Designing a minibinder against a DUF3225 domain-containing protein

The target is a DUF3225 domain-containing protein from Paracoccaceae.

Target sequence: MDGFDADAVAAEIGAAFEAYERALGANDIEALAGFFWDDPRSTRLGPEGGFYGHAQITAFRRARDVSDTARELFETRIVALTPDLGTATTEYRRLASGRRGAQSQVWMRRPEGWRIVSAHVSLQP

Starting binder sequence: QRLLTPEEAARYREIYRQNAQEIFGFVPENYRDDGERRQRIFEIMAKKPDDWTAEEIAILAEVIEAFLAHRRRQQ

Predicted complex (target, then binder):
């Protein structure tokens, strides 16, 4: 743990996070699914329910109503915990409805690149 | 399992496209006691509707019909 370049790792996670946010804004289903760890243990929890494993998460992305998913982010924080593990957290506001929420993601370096292994999204009424 | 005509398959794909979020949301509870079938349904739904095989659209047709019957009962 000690002796790794935490700033460099956080920059890598940040770049992956920004690419994920661009895919989300474009509703690029293949890209969005590709950011999640392709493993039955991956999770995405949110106001739509809990989705477990890559197939459920991909099906959710494809079925999702995106009429109110465009959002602005604030208080984004990238924390590198090990050379291969970190978190990305942010607060957000949906542009169409004005509803506020928050998001936590756990990112892991995999042989295929950085992947989200678990995510939780909240959305206020 | 009855074979679908090309016209029936096209109709089910279109019903799914128009109702995707609701049909997707219907699956967890409607198949809660059949995890293997539920997982197979999600694997099909992870694909674009245009990429479904004949077998896959026949499976989804049963899900779509169950959803439509359920929706009628809610109205």

All structures and binding effects described here are computed predictions, and none has been measured.

The first variant makes the change A46→G in the binder's second helix, and it is predicted to bind more weakly than the starting design. A46 rests against target T58 and A59, and its backbone hydrogen-bonds to target R62. With glycine, no reliable bound arrangement emerges. Losing the methyl group probably removes useful packing and makes the helix more flexible. A46 stays.

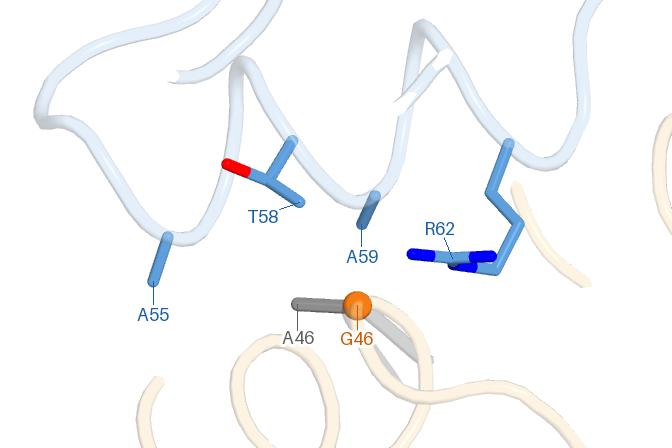
Binder A46→G beside target A55, T58, A59 and R62, with the old side chain gray, the new one orange and target residues blue. Each close-up shows one of several predicted models, with close polar atoms joined by dashes; the description keeps to bonds found in a majority of the models.

After P28→K in the first helix, the binder is predicted to bind more tightly. The proline makes no consistent contact with the target, whereas the lysine lies against target G49 and F51 and hydrogen-bonds to the backbone of G50. Lysine seems well suited here, with a long carbon chain for packing and an amino group that can reach exposed backbone. K28 is carried forward.

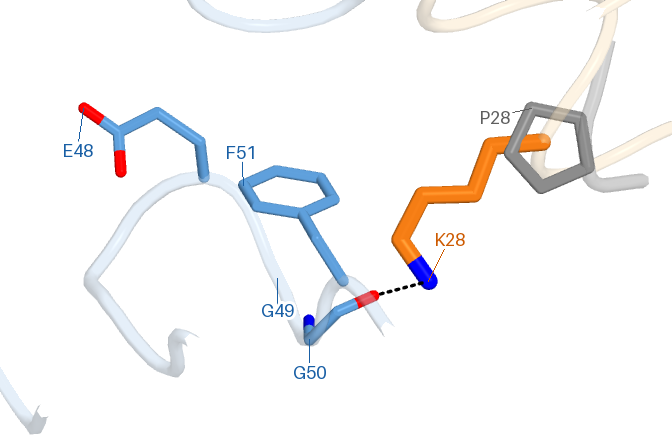
Binder P28→K with target E48, G49, G50 and F51.

The variant with E65→D, in the binder's third helix, is modelled as roughly equivalent to the best design so far. Neither acidic side chain has a lasting contact with the target. Elsewhere, a backbone-to-backbone hydrogen bond between binder Q21 and target A63 disappears at no apparent cost. The change is not kept.

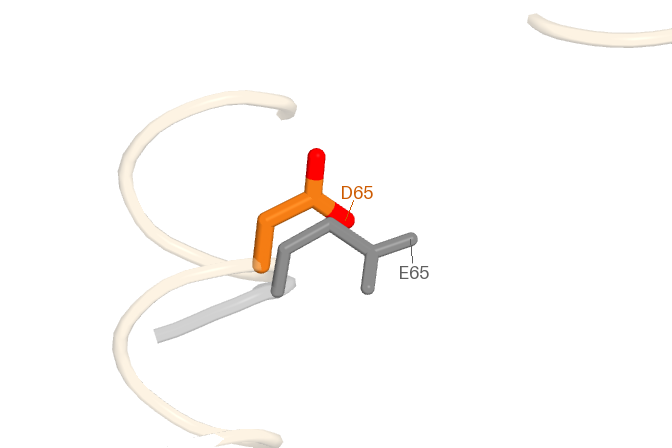
Binder E65→D, with no target residue near enough to draw.

With F24→H in the first helix, predicted binding is far weaker than for the best design so far. The phenylalanine sits against a hydrophobic patch formed by target F51, A59, F60 and A63, and the histidine variant has no convincing docked position. Histidine is still aromatic, but burying its polar nitrogens without hydrogen-bond partners is probably costly. F24 remains in place.

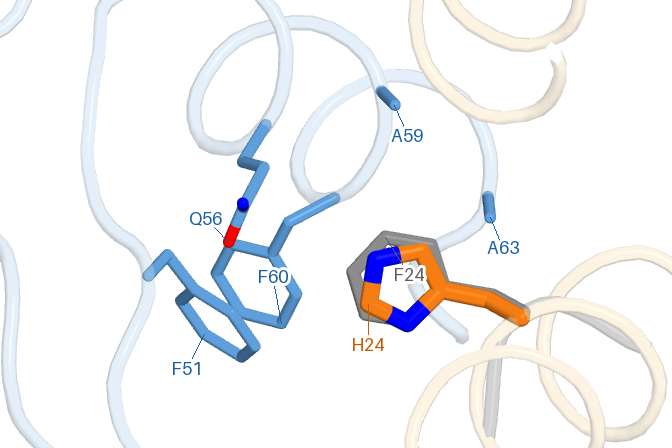
Binder F24→H, with the variant laid onto the earlier design's pose, near target F51, Q56, A59, F60 and A63.

After G25→M, at the next position along, the model expects tighter binding. The glycine has no regular contact with the target, and the methionine only grazes target E48. So light a touch hardly explains the gain. Replacing a glycine may also steady the helix that holds the binder's residues 24 and 28. M25 joins K28 in the best design so far.

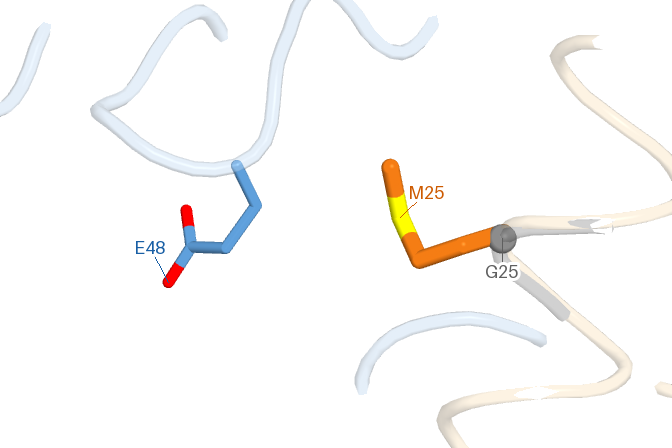
Binder G25→M next to target E48.

The R73→A variant, changed near the end of the third helix, comes out as a comparable binder in the prediction. Neither arginine nor alanine engages the target consistently, so the positive charge here seems to contribute little. R73 is retained.

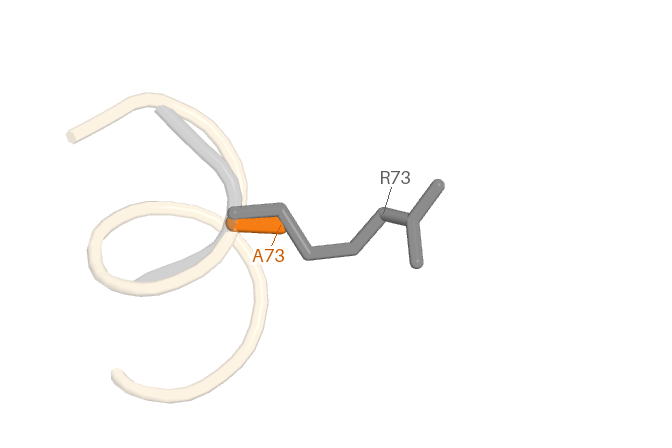
Binder R73→A, with no target residue close enough to be shown.

With F24→V, the binder is predicted to bind more strongly than the best design so far. Valine keeps the contacts with target F51 and A63 and gives up those with A59 and F60. Meanwhile, binder F42 gains contact with target F51 and A59, and binder M25 settles against target E48, although the backbone bond from binder Q21 to target A63 is absent. A plausible reading is that the smaller side chain lets its neighbors close in while remaining nonpolar, which histidine does not. V24 is carried forward.

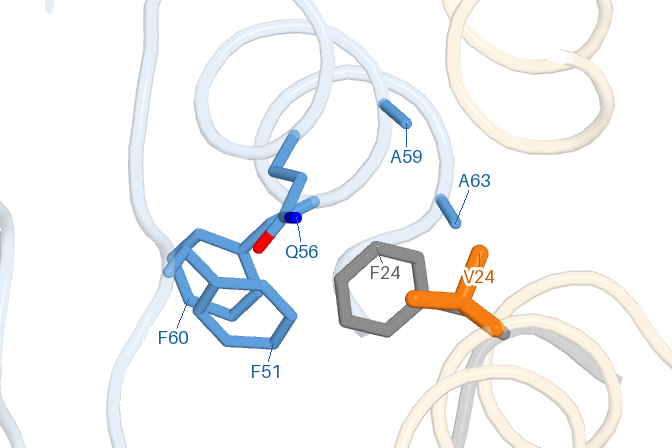
Binder F24→V with target F51, Q56, A59, F60 and A63.

After M25→I, binding is expected to stay much as before. Isoleucine only brushes target E48, where methionine lies more firmly against it. Binder K28 adds packing with target G50, and the backbone bond between binder Q21 and target A63 returns. This fits the idea that having a side chain in place of glycine matters more here than its exact shape. M25 stays.

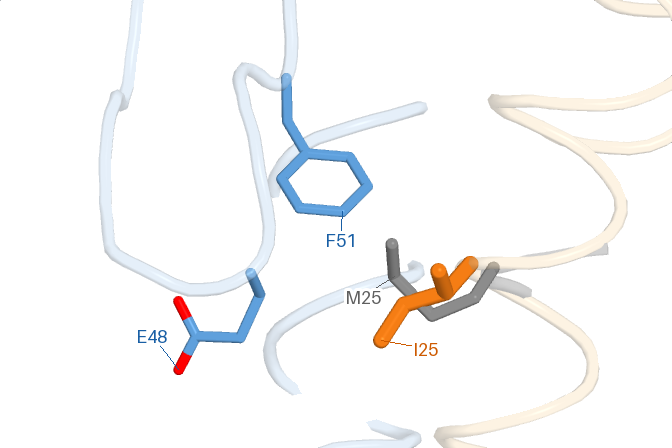
Binder M25→I beside target E48 and F51.

The A46→Y variant is modelled as a severely compromised binder. In the best design so far, A46 nestles against target A55, T58 and A59. Tyrosine keeps A55, T58 and the backbone hydrogen bond to target R62, but loses A59. The ring is probably too large for a spot where the binder's helix comes so close to the target's, and the change is discarded.

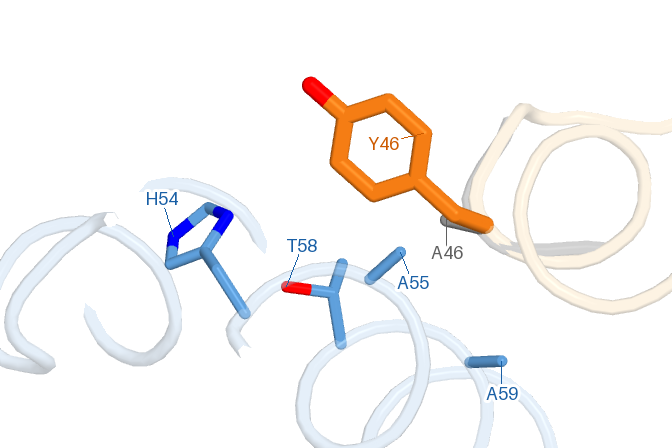
Binder A46→Y with target H54, A55, T58 and A59.

With F42→I in the second helix, the computed binding is much weaker than that of the best design so far. The phenylalanine spans target F51, Q56 and A59, while isoleucine touches A55 and Q56. Binder V24 also loses target F51, and binder K28 loses target G49. New contacts do not compensate: binder M25 meets target F51, the backbone of binder K47 bonds to target R62, and binder K48 meets target E30. Hydrophobicity alone seems insufficient without the ring's reach and flat face. F42 stays.

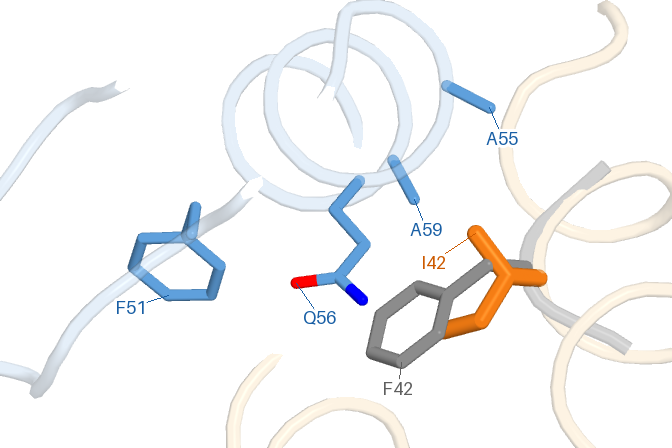
Binder F42→I with target F51, A55, Q56 and A59.

After K28→L, the binder is predicted to hold the target more loosely. Leucine covers target G49 and F51 as lysine does, but its side chain cannot hydrogen-bond to the backbone of G50. The backbone bond from binder Q21 to target A63 reappears without making up the difference. Since the packing partners are the same, lysine's polar tip is the likely source of its advantage over leucine. K28 is kept.

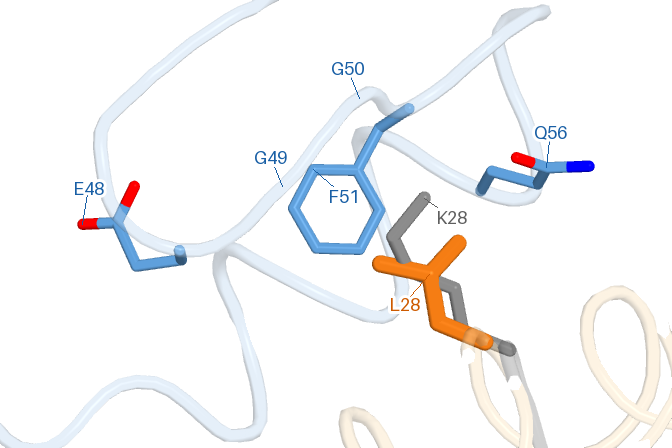
Binder K28→L near target E48, G49, G50, F51 and Q56.

The A46→V variant is a poorer binder in the prediction. Like tyrosine, valine retains target A55, T58 and the backbone bond to R62 while losing A59. Binder F42 also parts from target F51, though binder K28 picks up target G50 and binder K48 packs against target R62. Even modest extra bulk appears to upset the fit. With glycine also worse, alanine looks like the size this spot accommodates best, and it stays.

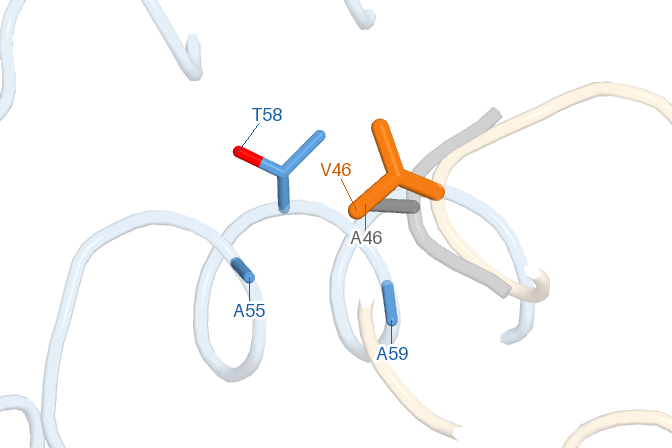
Binder A46→V against target A55, T58 and A59.

With Y16→L in the first helix, predicted binding is about as strong as for the best design so far. The tyrosine just skims target A63, and leucine has no persistent contact. Elsewhere, binder F42 loses target F51, binder K48 meets target E30, and the backbones of binder Q21 and K47 bond to target A63 and R62, respectively. These shifts may offset one another, and position 16 seems peripheral. Y16 is retained.

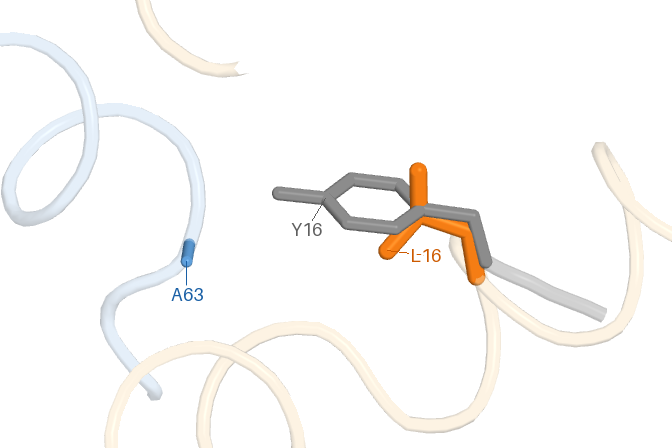
Binder Y16→L near target A63.

After A20→F, one turn further along that helix, the binder is expected to bind far more loosely. Alanine sits against target A63, and phenylalanine reaches R62 as well. However, binder Q21 loses its hydrogen bond to the backbone of target D65, binder M25 leaves target E48, and binder F42 leaves target F51, although binder K28 gains target G50. The ring probably acts as a wedge, gaining local contact at the expense of the wider fit. A20 stays.

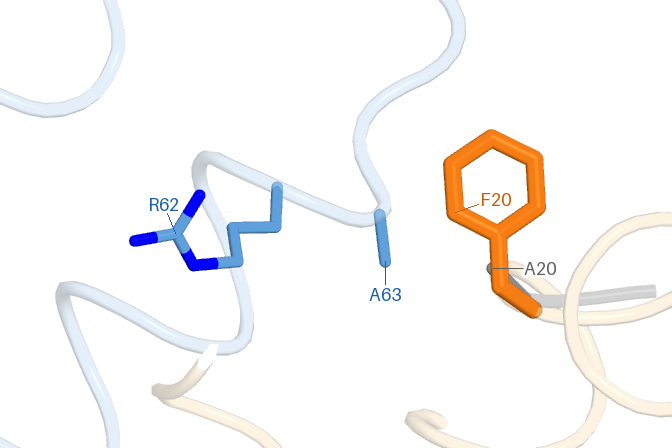
Binder A20→F with target R62 and A63.

The variant with K48→R, in the loop after the binder's second helix, is computed to be about equivalent to the best design so far. Lysine lightly touches target E30 and R62, arginine lightly touches only R62, and binder K28 gains contact with target G50. Swapping one long, positive side chain for another at the rim seems to matter little, and K48 remains.

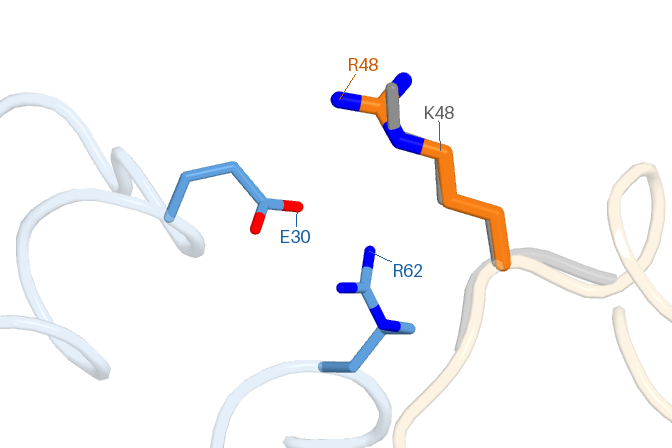
Binder K48→R near target E30 and R62.

With F42→P, the binder is predicted to bind far more weakly than the best design so far. Like isoleucine, proline touches target A55 and Q56 but misses F51 and A59. Binder V24 loses target F51 and binder A46 loses target A59, while binder K28 gains target G50. Proline may also distort the helix, but the similar result with isoleucine points to the missing ring as a shared cause. F42 is kept.

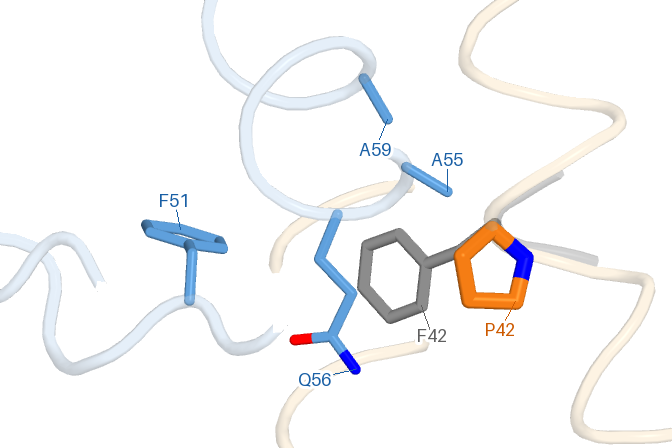
Binder F42→P with target F51, A55, Q56 and A59.

The best design overall carries P28→K, G25→M and F24→V. It is predicted to bind far better than the starting design, and its interface is modelled with confidence.

Final binder sequence: QRLLTPEEAARYREIYRQNAQEIVMFVKENYRDDGERRQRIFEIMAKKPDDWTAEEIAILAEVIEAFLAHRRRQQ

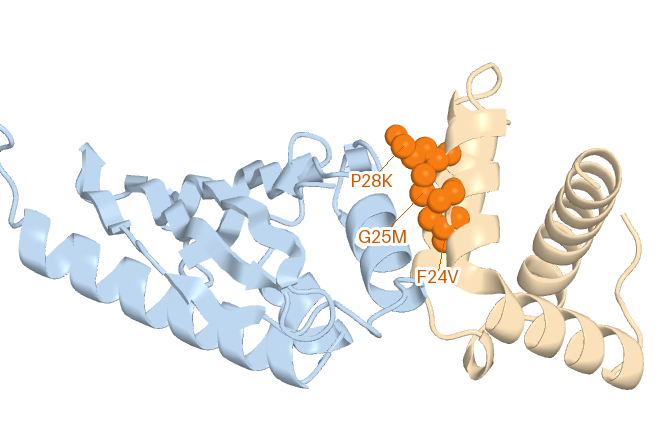
The whole final complex, with the target pale blue, the binder pale orange and the side chains that differ from the start as orange spheres.

For this target, the predictions favor a close-fitting nonpolar center around target F51, A59 and A63. On the binder, that means phenylalanine at 42, a compact hydrophobic residue such as valine at 24, and alanine at 20 and 46, with the backbone of 46 bonding to target R62. At the edges, they favor lysine at binder position 28 to bond with the backbone of target G50, and methionine or isoleucine at 25 beside target E48. Binder Q21 is never varied, but its bond to the backbone of target D65 looks worth preserving. Binder positions 16, 48, 65 and 73 tolerate the changes tried. The predictions argue against extra bulk at 20 or 46, glycine at 25 or 46, histidine at 24, losing the polar tip at 28, and giving up the ring at 42.